Designing a minibinder for a Bilophila TonB family protein

The starting design is a helical minibinder of 78 residues that rests its first and third helices against the target, a TonB family protein from an uncultured Bilophila species. All complexes described here are computer models, and the binding outcomes are predictions drawn from them, not measurements.

Target sequence: APTPDPDAGAAEAQRKEKALAAILEALNRHKKYPKQARRTGAEGTTHLLVTVSPAGKVGACALGKGSGHRLLDAGFLHRLRLRQGGNGLGEKLEGLDVVEGGKGFQILVPVRYSLKDAS

Starting binder sequence: SEEEEEEEEEEEEDLKEIEEIISLIREFAKDLGEEVKEMVKELAKKEKKISLRDWSKFFFAVIDEDYEEIKRIYKKYV

Here is the predicted structure of the unmutated complex.
Amino acid sequence: APTPDPDAGAAEAQRKEKALAAILEALNRHKKYPKQARRTGAEGTTHLLVTVSPAGKVGACALGKGSGHRLLDAGFLHRLRLRQGGNGLGEKLEGLDVVEGGKGFQILVPVRYSLKDAS
Amino acid sequence: SEEEEEEEEEEEEDLKEIEEIISLIREFAKDLGEEVKEMVKELAKKEKKISLRDWSKFFFAVIDEDYEEIKRIYKKYV
Repeated sequence: APTPDPDAGAAEAQRKEKALAAILEALNRHKKYPKQARRTGAEGTTHLLVTVSPAGKVGACALGKGSGHRLLDAGFLHRLRLRQGGNGLGEKLEGLDVVEGGKGFQILVPVRYSLKDAS
Repeated sequence: SEEEEEEEEEEEEDLKEIEEIISLIREFAKDLGEEVKEMVKELAKKEKKISLRDWSKFFFAVIDEDYEEIKRIYKKYV
């Protein structure tokens, strides 16, 4: 059996870190903090489970762990699903080139809603 | 016919999503007062006559407290 390549794990970690940064940049550009949530002081972190294809492109996106705040989670999920040119978050993420080609993977991306960032 | 089959499958998924959205709209409209609650009640009677796109716009108007958009969509259908 071939000896494990010790640098293979570091390269894989670097690919995941690069993809995470690209996905976060796109998410922060397009996510929206609902006004009702801001008015009532709802904060939290939801998580997006993102599949990255062997081509290095964003594929399936699904809600991972929710924030615990129903309005934030429902607003995020519905915005993620929105299709047909409605400025849906899923449409904006799917097909993005986030890393060079290689082994596909899944990554859990934190989506933070914080009133401190809204200022 | 393949185009027709795709349209039927998409329409079925839209109807399920519309039912989910209406439920969410009712939930979050409670915080916007009785006038908005009555608008939602009347709009829901139209259910399938309103596109998923317009239901989605209404949902976001509710959670964004965008009363002008709420009224605009209401008047479009009611």

The binder's Ile21, Leu24 and Phe28 in helix 1, with Phe59, Phe60 and Ile63 in helix 3, cover a helical stretch of the target from Arg70 to Arg79. The backbone at the end of helix 3 hydrogen bonds to target Lys35 and Gln36. Around this core, acidic binder residues form salt bridges with target Lys32, Arg39, Arg70 and Arg81.

What does Phe28His, in helix 1, do to the starting design? Predicted binding is much weaker. Phe28 lies against target Arg70, Leu71 and Ala74, whereas the mutant cannot be placed reliably on the target. Histidine keeps a ring, but it is probably too small and polar for this largely nonpolar patch.

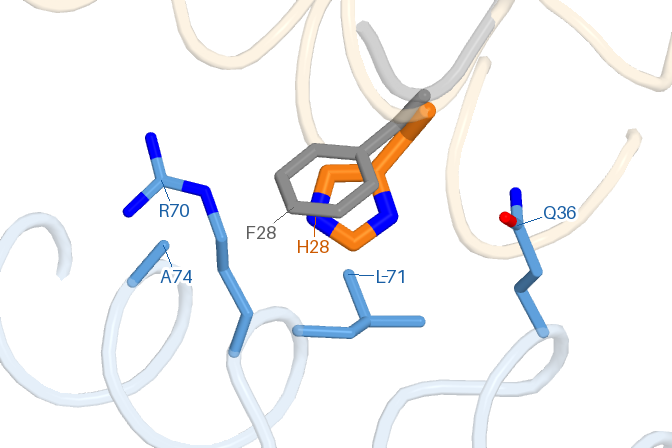
Phe28His is overlaid on the earlier pose, with the old side chain gray, the new one orange, and target Gln36, Arg70, Leu71 and Ala74 blue. These views use one predicted model apiece and draw its polar contacts as dashes; only those that persist from model to model count as bonds in the text.

How does Phe28Met fare at the same position? It scores far below the starting design, and its binding mode is uncertain. Methionine is hydrophobic but flexible, which suggests that the surface around target Leu71 needs the broad, flat shape of a ring as well as nonpolar character.

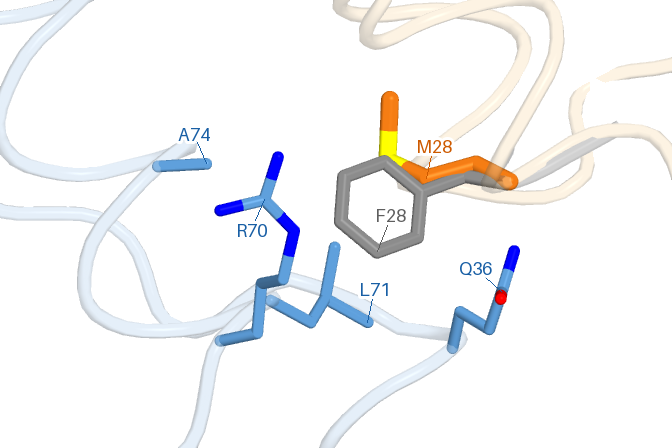
Phe28Met is overlaid on the earlier pose beside target Gln36, Arg70, Leu71 and Ala74.

What follows from Ile63Tyr, near the end of helix 3? Computed binding goes down sharply. Ile63 nestles against target Pro34 and Leu71 while its backbone hydrogen bonds to those of Lys35 and Gln36. The mutant has no dependable placement, perhaps because the bulky ring holds those backbones apart.

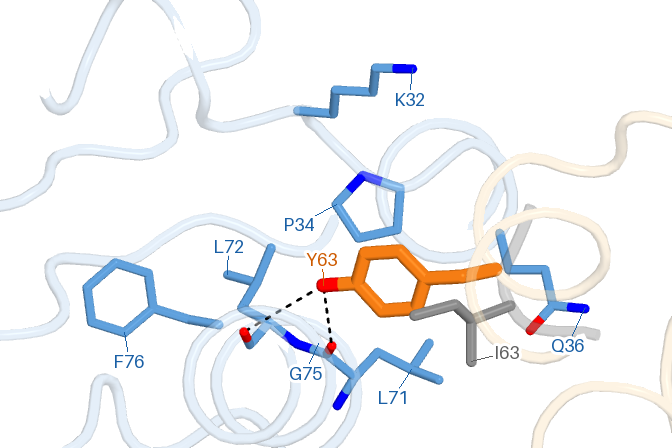
Ile63Tyr is shown with target residues including Pro34, Gln36 and Leu71.

And if the edit there is Ile63Ser? Predicted affinity again decreases greatly, and the model settles on no clear arrangement. Serine is probably too short and polar to cover target Pro34 and Leu71. Together, the two mutants point to a medium-sized hydrophobic side chain here.

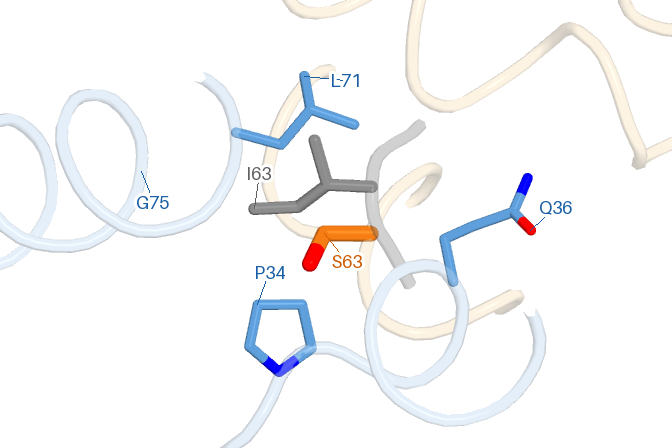
Ile63Ser appears with target Pro34, Gln36, Leu71 and Gly75.

What is the effect of Asp31Ser in helix 1? Predicted binding is improved, and this mutant becomes the best design so far. Aspartate only grazes target Gln36, Arg39 and Thr40, while serine hydrogen bonds to Gln36 and Arg39. A well-placed hydroxyl seems to be worth more here than a negative charge that forms no salt bridge. Elsewhere, binder Glu17 gains packing with target Arg81 and binder Phe60 with target Leu82, though Phe28 leaves target Ala74.

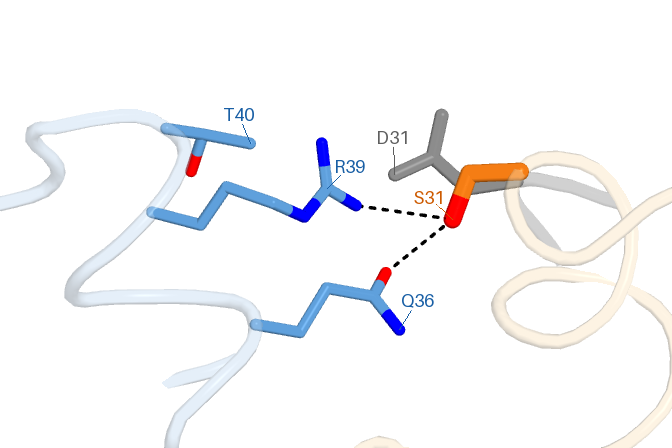
Asp31Ser is shown beside target Gln36, Arg39 and Thr40.

With Ser31 carried forward, what does Phe60Trp do in helix 3? The mutant scores far below the best design so far. Phenylalanine touches target His78, Arg79 and Leu82, but tryptophan rests only on Gly75, so the larger ring apparently cannot take the same seat. Binder Glu17 also loses its packing and salt bridge with target Arg81, although Phe28 regains target Ala74.

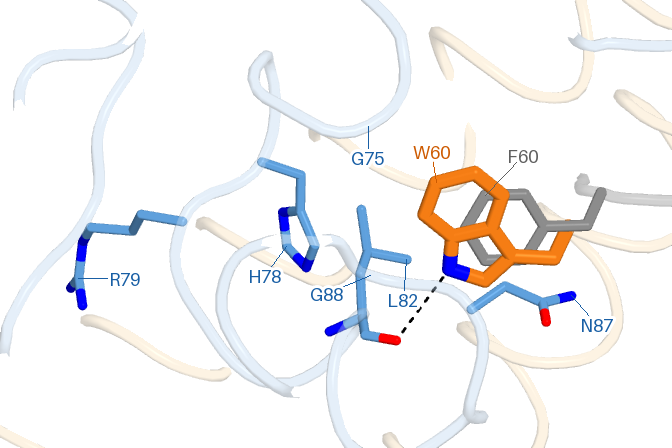
Phe60Trp appears among target residues including Gly75, His78, Arg79 and Leu82.

How does the design respond to Val62His, also in helix 3? Predicted binding is greatly reduced. Val62 hydrogen bonds to target Gln36 through its backbone, which histidine could also do, so that contact does not explain the result. No trustworthy complex emerges, and one possibility is that histidine disturbs the local packing that positions this backbone.

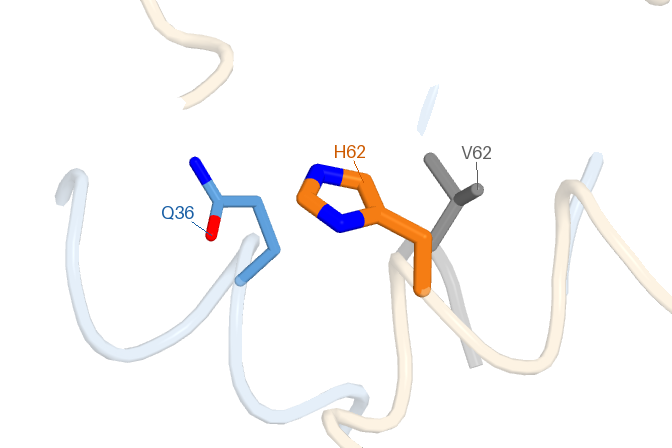
Val62His is shown next to target Gln36.

What happens with Ile21Ser in helix 1? Computed binding goes down steeply. Ile21 leans on the ring of target His78, and with serine the binder's position becomes uncertain. The likely cost is the loss of hydrophobic bulk against that ring.

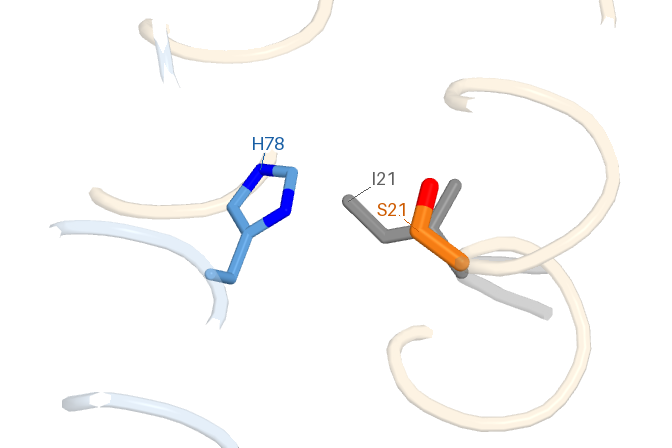
Ile21Ser is shown next to target His78.

Where does Glu27Val, further along helix 1, leave the design? Its predicted binding is far weaker. Glu27 forms a salt bridge with target Arg70, which uncharged valine cannot make, and the mutant finds no convincing fit. Valine's lower preference for helices may add to the loss.

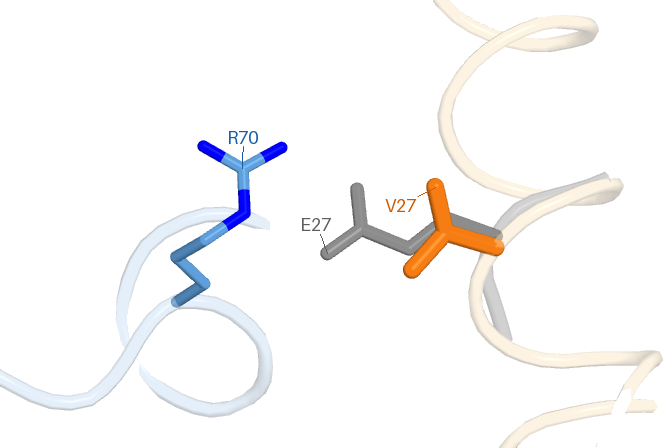
Glu27Val is overlaid on the earlier pose near target Arg70.

What does Glu17Leu change, earlier in the same helix? Predicted affinity decreases, though less severely. Glutamate lies along target Arg81 and pairs with its charge, while leucine hardly reaches it, suggesting that the pairing is useful. Binder Phe60 also loses contact with target Leu82, and Val62 loses its backbone hydrogen bond to target Gln36.

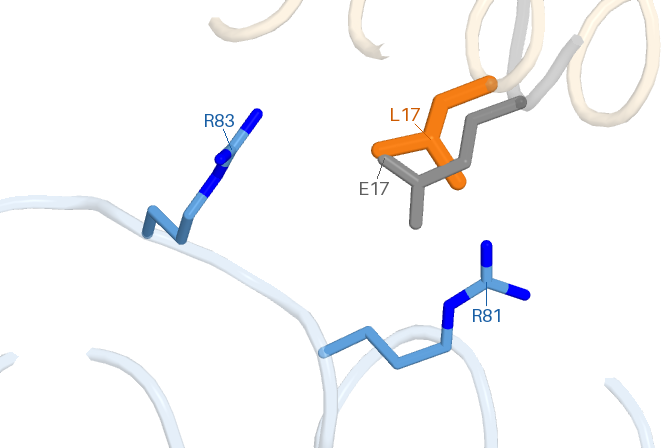
Glu17Leu appears with target Arg81 and Arg83.

How does Phe59Ile, in helix 3, compare with the best design so far? It scores far below it. Phe59 spreads across target Ala74, Gly75 and His78, whereas the mutant has no well-defined position. Alanine and glycine leave a shallow space on the target helix, which a ring plausibly fills better than a shorter, branched side chain.

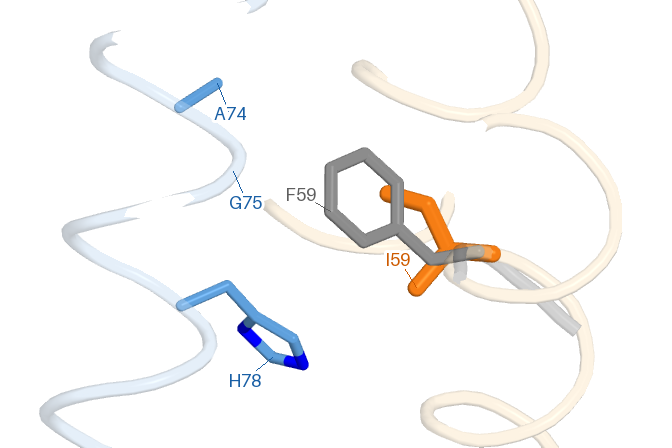
Phe59Ile is overlaid on the earlier pose beside target Ala74, Gly75 and His78.

What comes of pairing Ser31Trp in helix 1 with Val62Thr in helix 3? Predicted binding is much reduced. Both original residues hydrogen bond to target Gln36, and Ser31 also reaches target Arg39. Tryptophan may crowd this polar corner, or threonine may unsettle the helix, but the modeled complex is unreliable and neither edit is tested alone.

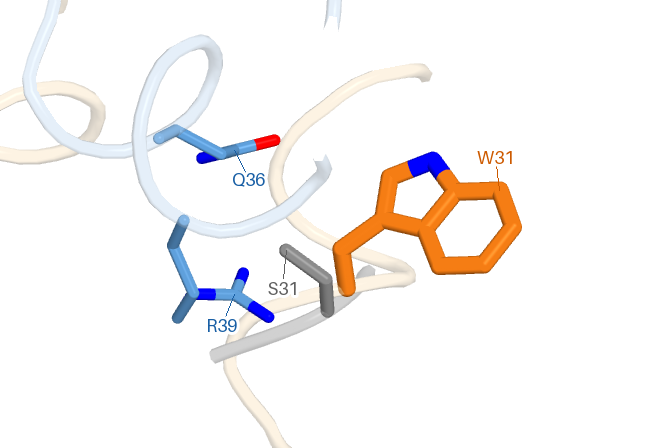
Ser31Trp is overlaid on the earlier pose near target Gln36 and Arg39.

What about the neighboring helix 1 edits Glu27Ala and Phe28Leu? Predicted affinity decreases sharply, with no clear binding mode. Alanine removes the charge that pairs with target Arg70, and leucine removes the ring that lies on target Arg70 and Leu71. Earlier single edits show both positions to be sensitive, so either change could be responsible.

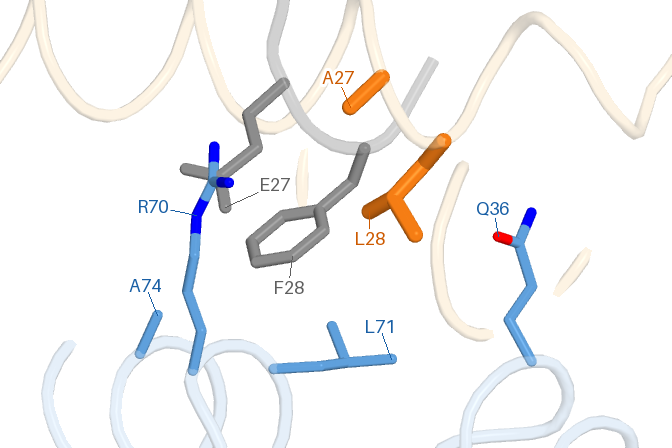
Glu27Ala and Phe28Leu appear with target Gln36, Arg70, Leu71 and Ala74.

What does Phe28Tyr do in helix 1? Computed binding goes up, making this the best design so far. Tyrosine keeps the packing on target Leu71 and the backbone hydrogen bond to target Gln36. It trades packing on Arg70 for Gln36 and adds a hydrogen bond to the backbone of Leu71. Unlike histidine, methionine and leucine, it preserves the six-membered ring, and its hydroxyl probably supplies an extra anchor. Binder Glu17 also gains packing and a hydrogen bond with target His78, and Leu24 now touches target Arg70.

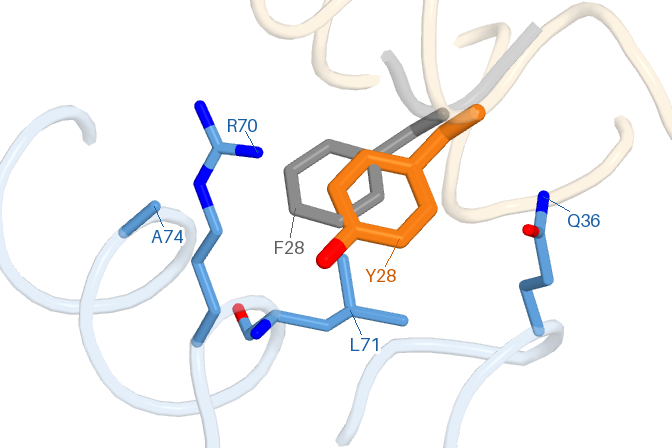
Phe28Tyr is shown with target Gln36, Arg70, Leu71 and Ala74.

With Tyr28 and Ser31 in place, how do Ser56Thr and Phe59Gly fare together in helix 3? Predicted binding is far weaker. Beforehand, Ser56 touches target Leu82 and Phe59 covers target Ala74, Gly75 and His78; afterward, the binder cannot be positioned with confidence. Glycine removes the ring and tends to loosen helices, an explanation consistent with Phe59Ile, although threonine may contribute.

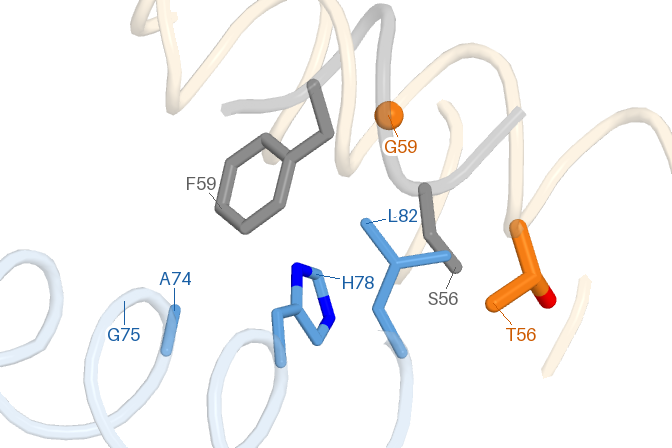
Ser56Thr and Phe59Gly appear with target Ala74, Gly75, His78 and Leu82.

What results when Glu17Leu is combined with Ser23Asn in helix 1? The mutant scores far below the best design so far, and its placement is doubtful. Glu17 at this stage hydrogen bonds to target His78 and rests against His78 and Arg81, while binder Ser23 only skims target Arg70. Leucine's side chain cannot hydrogen bond, and it lowered predicted binding before, but asparagine's share remains unknown.

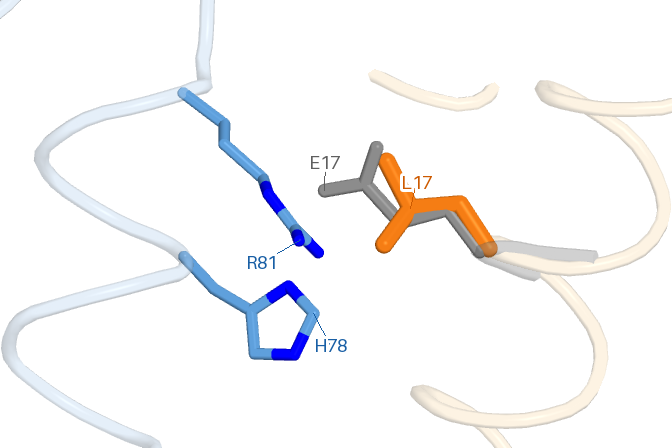
Glu17Leu is overlaid on the earlier pose beside target His78 and Arg81.

How do Ser23Gln in helix 1 and Phe60Leu in helix 3 perform together? Predicted binding is stronger, and both edits join the best design so far. Gln23, like serine, scarcely meets target Arg70. Leu60 keeps the contacts with target His78 and Arg79 and exchanges Leu82 for Gly75. Binder Ser56 gains a hydrogen bond to target His78 and Lys57 picks up target Leu82, while Glu17 loses its hold on target His78 and its packing with Arg81. Compact leucine may fit more closely than either aromatic side chain, and glutamine may steady its helix, but the credit cannot be divided.

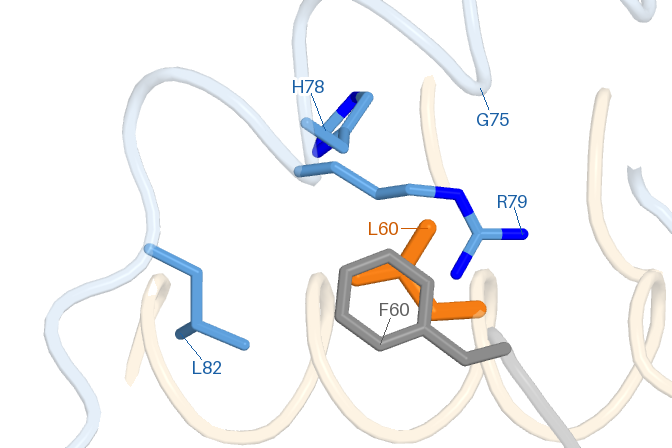
Phe60Leu is shown with target Gly75, His78, Arg79 and Leu82.

What do Ile21Glu in helix 1 and Leu60Arg in helix 3 do to that design? Computed binding goes down greatly, and no reliable complex is found. Ile21 and Leu60 both press on target His78, with Leu60 also covering target Gly75 and Arg79. Each edit puts a charge into this packing, and the new arginine could be repelled by target Arg79, so either or both may be at fault.

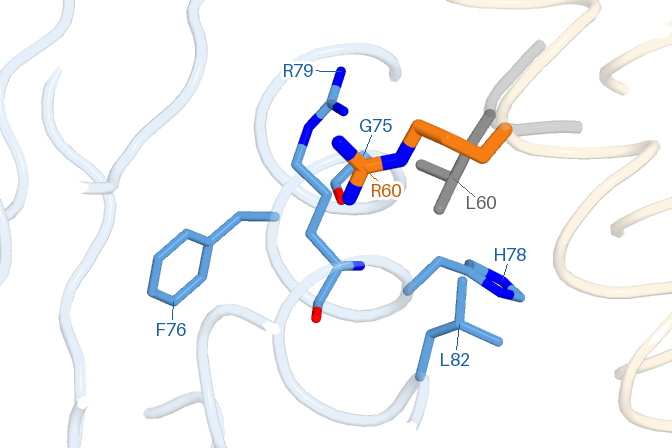
Leu60Arg is overlaid on the earlier pose among target residues including Gly75, His78 and Arg79.

The best design overall carries Ser23Gln, Phe28Tyr, Asp31Ser and Phe60Leu. Its predicted binding is far stronger than that of the starting design, and its interface is modeled with confidence.

Final binder sequence: SEEEEEEEEEEEEDLKEIEEIIQLIREYAKSLGEEVKEMVKELAKKEKKISLRDWSKFFLAVIDEDYEEIKRIYKKYV

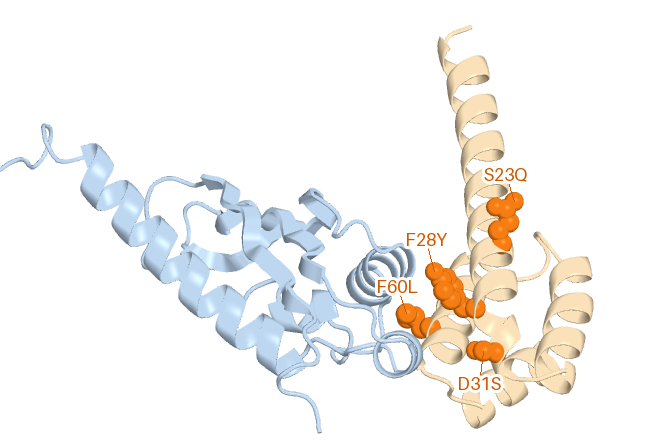
The whole final complex shows the target in pale blue and the binder in pale orange, with side chains that differ from the start as orange spheres.

The predictions favor a binder that lays closely fitted, mostly hydrophobic side chains along the target from Arg70 to Arg79. Binder position 28 does best with a six-membered aromatic ring, especially tyrosine, which also hydrogen bonds to the backbone of target Leu71. Position 59 favors phenylalanine over target Ala74 and His78, and position 21 favors a hydrophobic side chain such as isoleucine against His78. Leucine suits position 60, at least alongside Gln23. Isoleucine at 63 and valine at 62 appear to support the backbone hydrogen bonds around target Lys35 and Gln36.

At the rim, the predictions favor a small hydrogen-bonding residue at binder position 31 and glutamate at 27, facing target Arg70. Binder Asp64 and Glu65 also pair with the target's basic residues, though no edit tests them. The changes to avoid, by these predictions, are replacing the six-membered rings at 28 or 59, enlarging 60 or 63, putting small polar or charged residues into the hydrophobic core, and swapping salt-bridging glutamates for nonpolar side chains.